# Antibody side chains at the surface of a BON domain protein

## The starting interface

The starting design is an antibody Fv that rests against a helix and a neighbouring strand of a BON domain-containing protein from Pseudomonadota.

Target: MRKIKVAATAAILTTSTLVMAASQGMSPHSSVLEQCASALTTMDIQARLWMANEIPAHRISVTTNGRVVTLAGEVSSKTAQDKAIRIATLARDVDRVIDNLQVTSL

Starting design: VH: QVQLVQSGSELKKPGASVKVSCKASGYNFKNHPMNWVRQAPGQGLEWMGWIIPILGKPTYAQGFTGRFVFSLDTSVSTAYLQISSLKAEDTAVYYCARNLSGKGVIDLGTRVMDVWGQGTTVTVSS VL: DIQMTQSPSTLSASVGDRVTITCRASQSISDNLAWYQQKPGKAPKLLIYKASTLQSGVPSRFSGSGSGTEFTLTISSLQPDDFATYYCQQDYRRTATFGQGTKLEIK

Here is the predicted structure of the unmutated complex.
């Protein structure tokens, strides 16, 4: 039962990212293939953030534009911030990670 | 102030090893890849590769995949270059240099070196 | 491998001269080119990146241009402090290669 709720939550977050990327698929700055790749990169990073226990993934937004990933939102510690950045940096086809995370007590 | 301070010059015999340190200060060490650059006497600059502190992962340029090892100690914001089985042709000045990056940005896609250490001369002679 | 060829190898000039140094890449690197200045016994200093962007603190008499395979560094009015060796460097697709260098000497 709890595993089903966790899986449903992850699927909902992943689906929202894919829908947002698809709605922007006609951007003048991106090809359709680049927007699909960006959506897959975002989905991968979000899933990995969500599976990391020390990271409040629901408070982190991930945006991918081409090979640039932006992390924004809130984390509970510098250690959590560093882990989130590492997860994004390890993703395939990432050239830059922009860290807009704020460290706050949660 | 952003600064890279390297260890002092070394005089070594062939077959020995050397470990050059590069201590960073004035910036977030984990956010900037660290490059190593070699300059033999009277010669130009040669990129040896880099190491990404947030990953701890070195990448070596062609020709530097054997006796050269990059490492880090993030607790003291220090990068290291170790050269084993020293040869006479390893005589050079070795520089550490950090990647240019924006505030809050980790840039893996470019190799623009905005801050350089003072250089460490390694001399290998009989 | 991307090879970088600078010309000339040595350039003699006087204070006040306009100086141009050329760098050619063996394949297109778009605008992924940086220029460095090195004085004897000193570490290199970044002058220009992205072919034409001036690094903070670099005098405006330095300028860069070019894209693709051919790039230039221009010093509009040479000063005594500008006598040094200049290197171009490509940073295309996670690699880096320096040119051979151009030594700028007082005439």
């Amino acid at each position: 039962m709890r595993k089903i709720k966790v899986a449903a939550t992850a699927a909902i977050l992943t689906t929202s990212t894919l829908v947002m990327a698809a709605s922007q698929g006609m951007s003048p700055h991106s090809s359709v293939l680049e927007q699909c790749a960006s959506a897959l990169t975002t989905m991968d990073i979000q899933a990995r953030l969500w599976m990391a226990n020390e990271i409040p993934a629901h408070r982190i937004s991930v945006t991918t534009n081409g090979r640039v990933v932006t992390l924004a939102g809130e984390v509970s510690s510098k250690t959590a911030q560093d882990k989130a950045i590492r997860i994004a940096t390890l993703a395939r086809d990432v050239d830059r990670v922009i860290d807009n995370l704020q460290v706050t007590s949660l | 102030q952003v600064q890279l301070v390297q260890s002092g010059s070394e005089l070594k015999k062939p077959g020995a090893s050397v470990k050059v340190s590069c201590k960073a200060s004035g910036y977030n060490f984990k956010n900037h890849p660290m490059n190593w650059v070699r300059q033999a006497p009277g010669q130009g600059l040669e990129w040896m590769g880099w190491i990404i502190p947030i990953l701890g992962k070195p990448t070596y340029a062609q020709g530097f995949t054997g006796r050269f090892v990059f490492s880090l100690d993030t607790s003291v914001s220090t990068a290291y270059l170790q050269i084993s089985s020293l040869k006479a042709e390893d005589t050079a000045v070795y520089y550490c240099a950090r990647n240019l990056s924006g505030k809050g940005v980790i840039d893996l896609g470019t190799r623009v070196m905005d801050v350089w250490g003072q250089g460490t001369t390694v001399t290998v002679s009989s | 491998d991307i090879q970088m060829t600078q010309s000339p190898s040595t350039l003699s000039a006087s204070v006040g001269d306009r100086v141009t140094i050329t760098c050619r890449a063996s394949q297109s690197i778009s605008d992924n080119l940086a220029w460095y200045q090195q004085k004897p016994g000193k570490a290199p200093k970044l002058l220009i990146y992205k072919a034409s962007t001036l690094q903070s603190g670099v005098p405006s008499r330095f300028s860069g241009s070019g894209s693709g395979t051919e790039f230039t560094l221009t010093i509009s009015s040479l000063q005594p402090d500008d006598f040094a060796t200049y290197y171009c460097q490509q940073d295309y697709r996670r690699t880096a290669t320096f040119g051979q260098g151009t030594k700028l000497e007082i005439k």

All structures and binding effects described here come from computational prediction, not from laboratory measurement. Numbering is sequential along each chain. Antibody residues are marked VH or VL, and unmarked residues belong to the target.

On the helix, VH Lys30 forms a salt bridge with Asp82, while VH Ile54 and VH Leu55 of CDR-H2 cover the face around Arg86 and Thr89. CDR-H3 follows the strand, making backbone hydrogen bonds to Asp95, Val97 and Asp99, and VH Asp107 pairs with Arg96. VL Arg94 forms a salt bridge with Asp95, close to the like-charged Arg67.

Each design is made from, and compared with, the best one so far, called the incumbent.

## CDR-H2 and CDR-H3 along the helix and strand

Design 1 combines VH Ile54Tyr and VH Ile106Trp. VH Ile54 touches Asp82, Arg86 and Thr89, while VH Ile106 rests on Ile85 and bonds to the Val97 backbone. The pair is predicted to weaken binding greatly. No reliable binding arrangement emerges, perhaps because one or both rings crowd the helix.

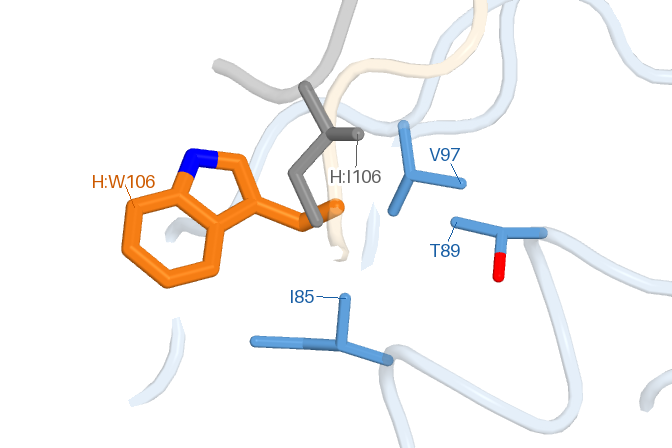
VH Ile106Trp, with the old side chain in gray, the new one in orange, and target Ile85, Thr89 and Val97 in blue. Here and below, any dashes link polar atoms that lie close in one sampled model; the text follows the consensus of the predictions, so the two can differ.

Design 2 replaces the same helix contact with VH Ile54Lys and adds VH Leu108Arg, where leucine touches Thr89 and Asp95 and bonds to the latter's backbone. It is predicted to destabilize the complex severely, leaving the antibody's placement uncertain. Burying new charges may be costly, and the lysine could repel Arg86.

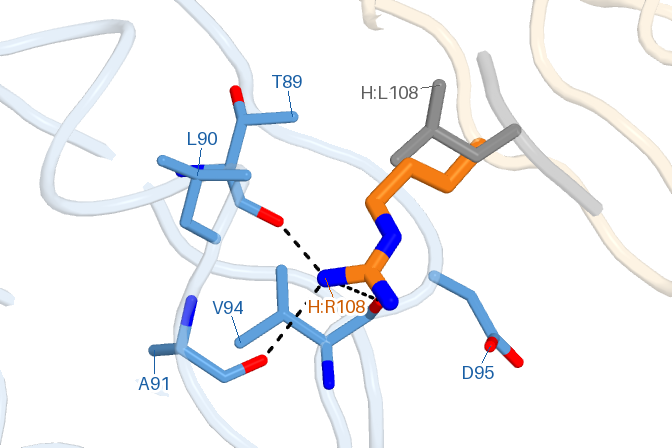
VH Leu108Arg near Thr89, Val94 and Asp95.

Design 3 makes VH Asp107Trp, at the salt bridge to Arg96, and VH Gly109His, at a backbone bond to Asp95. These changes are predicted to be strongly deleterious. The model finds no dependable complex, possibly because a bulky ring displaces the acidic partner of Arg96, although the histidine's share is unknown.

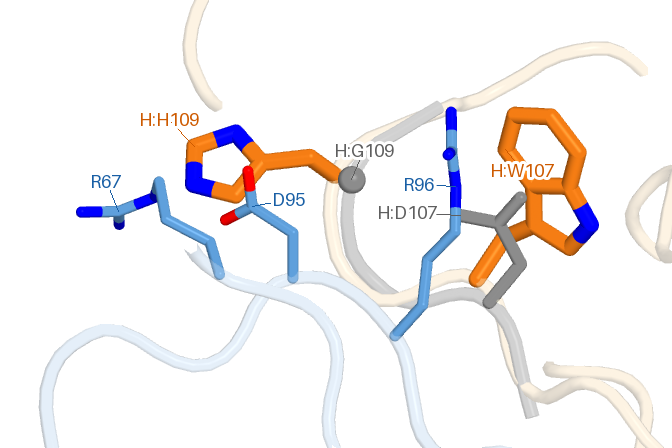
VH Asp107Trp and VH Gly109His near Arg67, Asp95 and Arg96.

In design 4, VH Gly104Trp and VH Ile106Trp alter the residues whose backbones bond to Asp99 and Val97. Binding is predicted to weaken sharply, and the docking is unresolved. So much added bulk may keep the loop from lying close enough to pair with the strand.

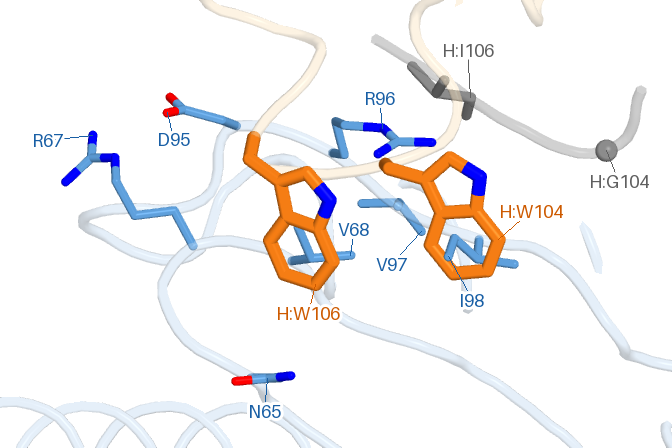
VH Gly104Trp and VH Ile106Trp overlaid on the incumbent's pose, near Arg96, Val97 and Ile98.

Design 5 pairs VH Leu55Val with VH Gly104Asn. The leucine touches Arg86, Thr89 and Leu90, and the glycine bonds to the Asp99 backbone. The combination is predicted to strengthen binding and becomes the incumbent. Valine keeps Thr89 and Leu90 but gives up Arg86, while asparagine retains the backbone bond and also rests against Asp99. That added contact may explain the gain, but neither change is tested alone.

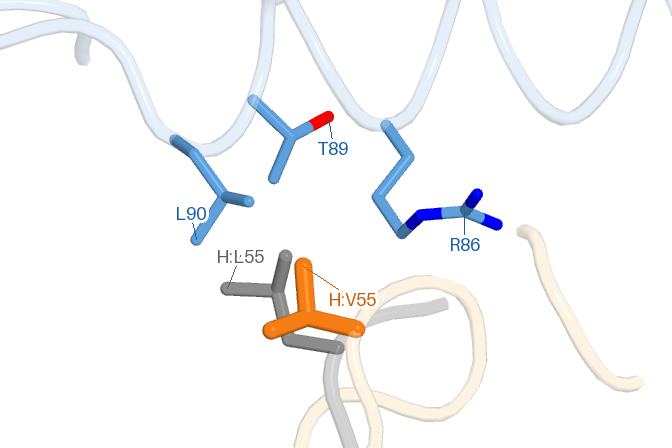
VH Leu55Val beside Arg86, Thr89 and Leu90.

Design 6 introduces VH Ile54Asp and VH Val55Ile, whose predecessors together cover Asp82, Arg86, Thr89 and Leu90. It is predicted to destabilize the complex greatly and yields no trustworthy structure. Repulsion between the new aspartate and Asp82 is one plausible cause.

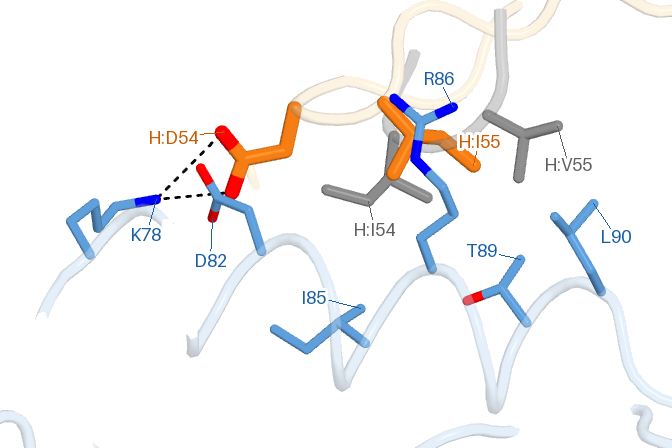
VH Ile54Asp and VH Val55Ile near Asp82, Arg86, Thr89 and Leu90.

Design 7 carries VH Val55Tyr, at the contact with Thr89 and Leu90, and VH Ile106Gly, at the contact with Ile85 and Val97. The result is predicted to be highly deleterious, with no settled orientation. Glycine removes the side chain covering Ile85 and may loosen the loop, while tyrosine could crowd the helix.

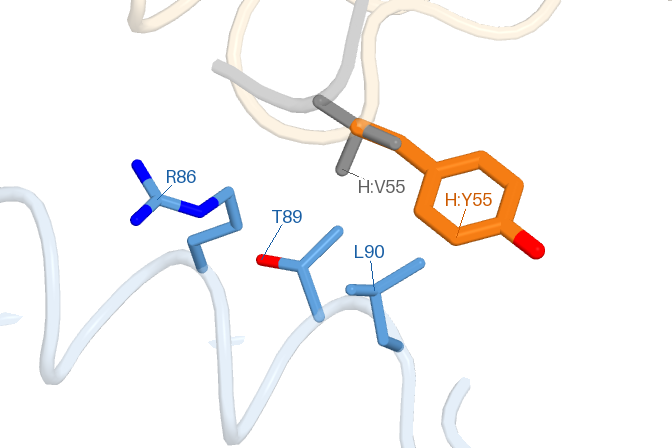
VH Val55Tyr overlaid on the incumbent's pose, near Arg86, Thr89 and Leu90.

In design 8, VH Asn104Ser shortens the residue against Asp99, and VH Leu108Arg replaces the leucine against Thr89 and Asp95. Together they are predicted to weaken binding drastically, and the antibody cannot be placed reliably. The arginine is shared with design 2, which casts suspicion on it without isolating its effect.

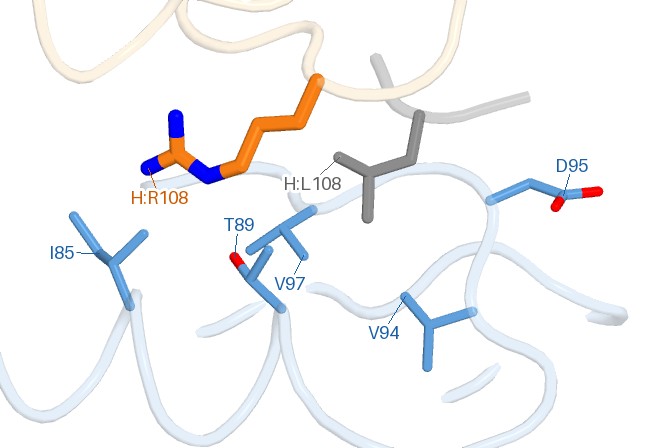
VH Leu108Arg overlaid on the incumbent's pose, near Thr89, Val94 and Asp95.

## The surface around Asp95 and the end of the helix

Design 9 changes that same leucine alone, with VH Leu108Tyr. It is predicted to destabilize the complex substantially. Yet tyrosine keeps the leucine's contacts with Thr89 and Asp95, touches Val94, and hydrogen-bonds to the backbones of Thr89 and Val94. These contacts do not explain the loss, though the rigid ring may fit only with strain.

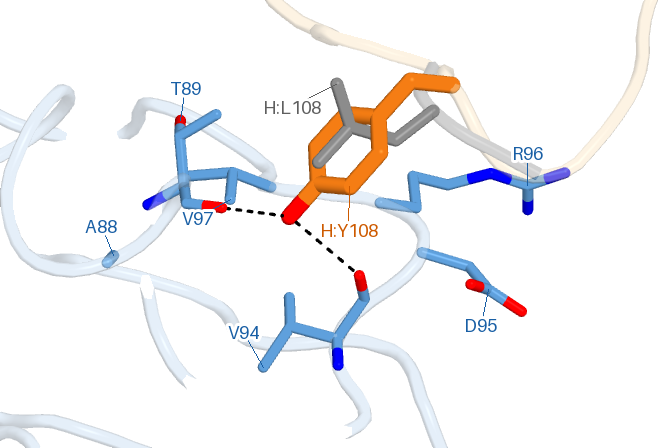
VH Leu108Tyr among Thr89, Val94, Asp95 and Val97.

Design 10 joins VH Val55Ile, at Thr89 and Leu90, with VH Gly109Tyr, where glycine bonds to the Asp95 backbone. The pair is predicted to be beneficial and is carried forward. Isoleucine reaches Arg86 as well, and tyrosine lies against Asp95 in place of the backbone bond. VH Asp107 now also nestles against Arg96 and VH Thr110 hydrogen-bonds to it, while VH Asn104 loses its close packing with Asp99.

Fuller coverage of the helix and of Arg96 may both contribute. Because VH Val55Ile is accommodated here, VH Ile54Asp becomes the likelier source of trouble in design 6.

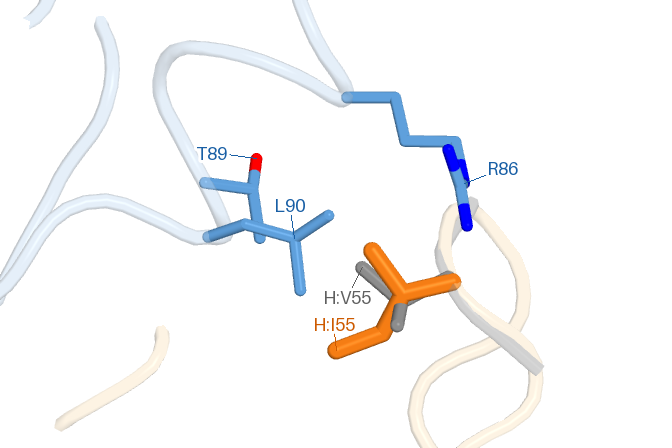
VH Val55Ile beside Arg86, Thr89 and Leu90.

## CDR-H1 and CDR-L3 at the flanks

Design 11 makes VH Asn31Tyr, at a CDR-H1 residue with no persistent target contact. The change is predicted to stabilize the complex, and this design becomes the incumbent. Tyrosine touches and hydrogen-bonds to Asp99, and VH Asn104 regains its packing there. The longer side chain probably spans a gap that asparagine cannot, offering a hydroxyl suited to an acidic partner.

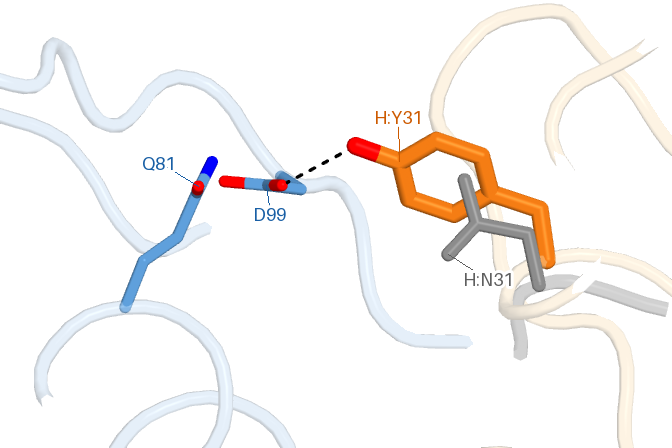
VH Asn31Tyr near Gln81 and Asp99.

Design 12 combines VH Leu108Tyr, at Thr89 and Asp95, with VL Arg94Ser. The arginine pairs with Asp95 and bonds to the Val94 backbone, but sits near Arg67. Binding is predicted to weaken greatly. Serine makes no lasting contact, and although tyrosine keeps the leucine's contacts and hydrogen-bonds to Thr89, VH Ile55 loses Arg86 and VH Ile106 loses Ile85. Any relief of repulsion from Arg67 appears insufficient, but the tyrosine's effect in design 9 leaves the serine's own cost unclear.

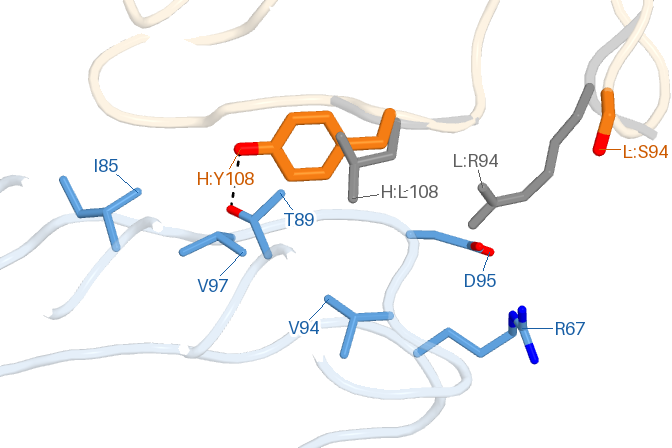
VH Leu108Tyr and VL Arg94Ser near Arg67, Thr89, Val94 and Asp95.

## The helix face and the strand edge

Design 13 makes VH Ile55Leu, against Arg86, Thr89 and Leu90, and VH Asp107Ala, at the salt bridge to Arg96. It is predicted to be strongly deleterious. Leucine misses Arg86, and alanine only grazes Asp95 and Arg96. VH Ile106 loses Ile85, VH Thr110 loses its bond to Arg96, and VL Arg94 loses its salt bridge. Since leucine serves in the starting design, the alanine is the likelier cause, perhaps by unsettling CDR-H3.

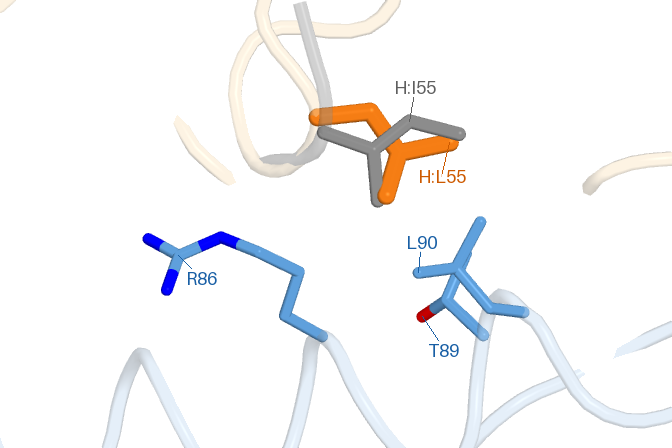
VH Ile55Leu beside Arg86, Thr89 and Leu90.

Design 14 alters the same helix contact alone, with VH Ile55Met. The change is predicted to be neutral, and the incumbent stays. Methionine keeps Thr89 and Leu90 but not Arg86, and VH Ile106 takes over a Thr89 contact from VH Ile54. This patch seems to accept nonpolar side chains of several shapes.

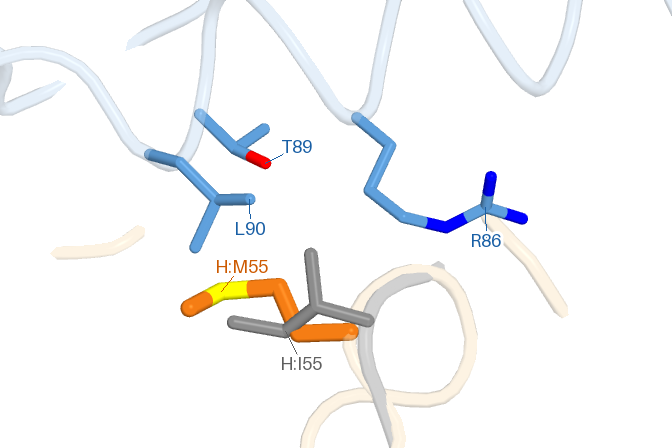
VH Ile55Met beside Arg86, Thr89 and Leu90.

Design 15 pairs VH Ile54Asn with VH Tyr109Lys. The isoleucine now covers Asp82, Ile85, Arg86 and Thr89, and the tyrosine touches Asp95. Binding is predicted to remain about the same, so neither change is kept. Asparagine touches Ile85 and Arg86 and hydrogen-bonds to the backbones of Asp82 and Arg86, while lysine maintains contact with Asp95. The new bonds may offset what is lost elsewhere: VH Ile55 leaves Arg86, VH Ile106 leaves Ile85, and the VH Asp107 salt bridge disappears.

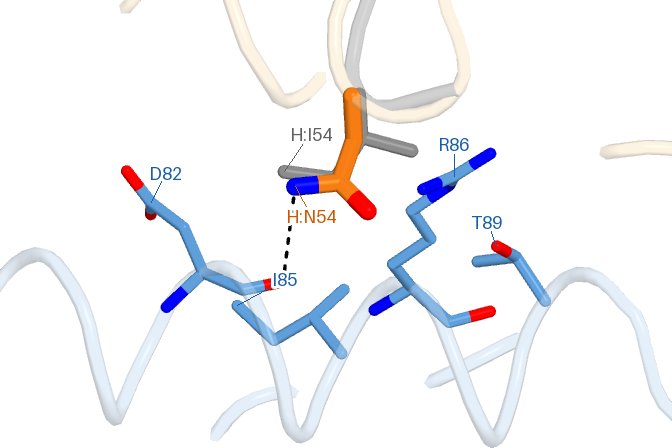
VH Ile54Asn among Asp82, Ile85, Arg86 and Thr89.

Design 16 makes VH Leu108Gln, where leucine lies against Thr89 and Asp95. It is predicted to be neutral and does not displace the incumbent. Glutamine keeps the Asp95 contacts and trades packing against Thr89 for hydrogen bonds to the Thr89 and Val94 backbones, while VH Ile106 gains packing with Val97. Tyrosine bonds to the same backbones in design 9, so the difference probably lies in glutamine's slimmer, more flexible shape.

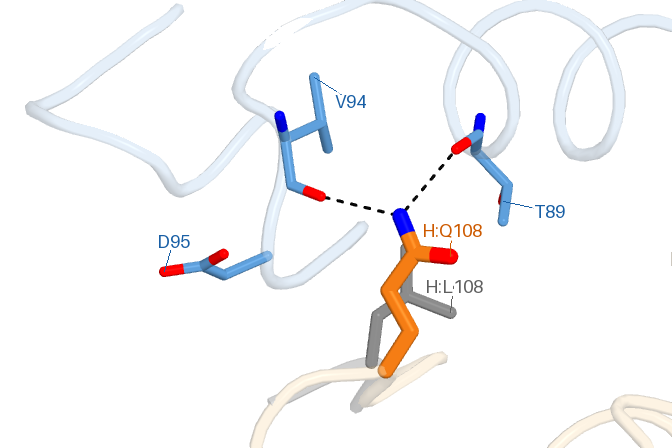
VH Leu108Gln beside Thr89, Val94 and Asp95.

Design 17 combines VH Asn104His, against Asp99, with VH Ile106Phe, against Ile85 and Val97. The pair is predicted to destabilize the complex severely, and no credible arrangement is found. As in design 4, rings at these positions may obstruct backbone pairing with the strand.

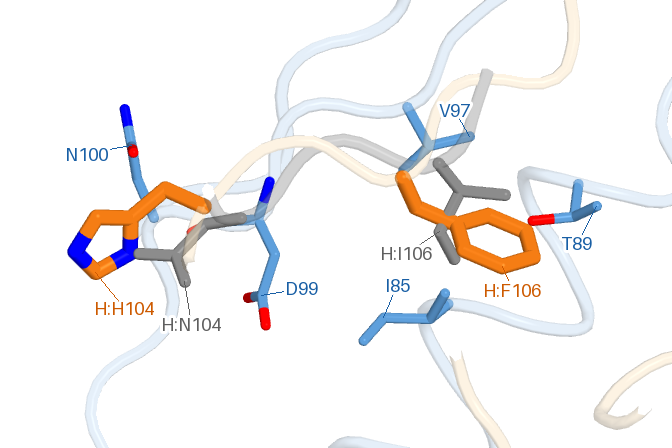
VH Asn104His and VH Ile106Phe near Ile85, Val97 and Asp99.

## The complete interface

The best design overall is design 11, which carries VH Asn31Tyr, VH Leu55Ile, VH Gly104Asn and VH Gly109Tyr. It is predicted to bind far more strongly than the starting design, and its interface is modelled with confidence.

Final design: VH: QVQLVQSGSELKKPGASVKVSCKASGYNFKYHPMNWVRQAPGQGLEWMGWIIPIIGKPTYAQGFTGRFVFSLDTSVSTAYLQISSLKAEDTAVYYCARNLSGKNVIDLYTRVMDVWGQGTTVTVSS VL: DIQMTQSPSTLSASVGDRVTITCRASQSISDNLAWYQQKPGKAPKLLIYKASTLQSGVPSRFSGSGSGTEFTLTISSLQPDDFATYYCQQDYRRTATFGQGTKLEIK

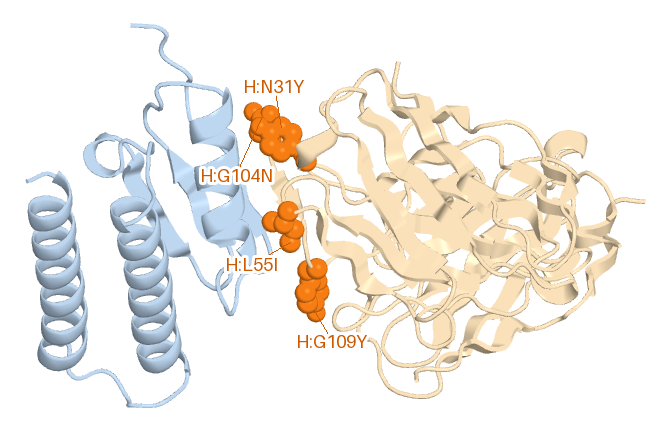
The whole final complex, with the target in pale blue, the antibody in pale orange, and side chains that differ from the start as orange spheres.

## What the target wants

The predictions favor a CDR-H3 whose backbone pairs with Asp99, Val97 and Asp95 through VH Asn104, VH Ile106 and VH Leu108. Every design that replaces VH Ile106 is predicted to bind far more weakly, though each also carries another change. VH position 108 suits leucine or glutamine, both uncharged and nonaromatic.

On the helix, the predictions favor a medium-sized, uncharged residue at VH position 54 and an aliphatic one or methionine at VH position 55, with isoleucine at both in the best design. Tyrosine finds room at the margins, at VH position 31 against Asp99 and VH position 109 against Asp95. The charged partners are best retained: VH Lys30 for Asp82, VH Asp107 for Arg96 and VL Arg94 for Asp95, although none is tested alone.

The clearest change to avoid is tyrosine at VH position 108, despite its extra hydrogen bonds. On the evidence of paired changes only, the predictions also disfavor arginine there, rings at VH positions 104, 106 and 107, and a charge or a ring at VH position 54.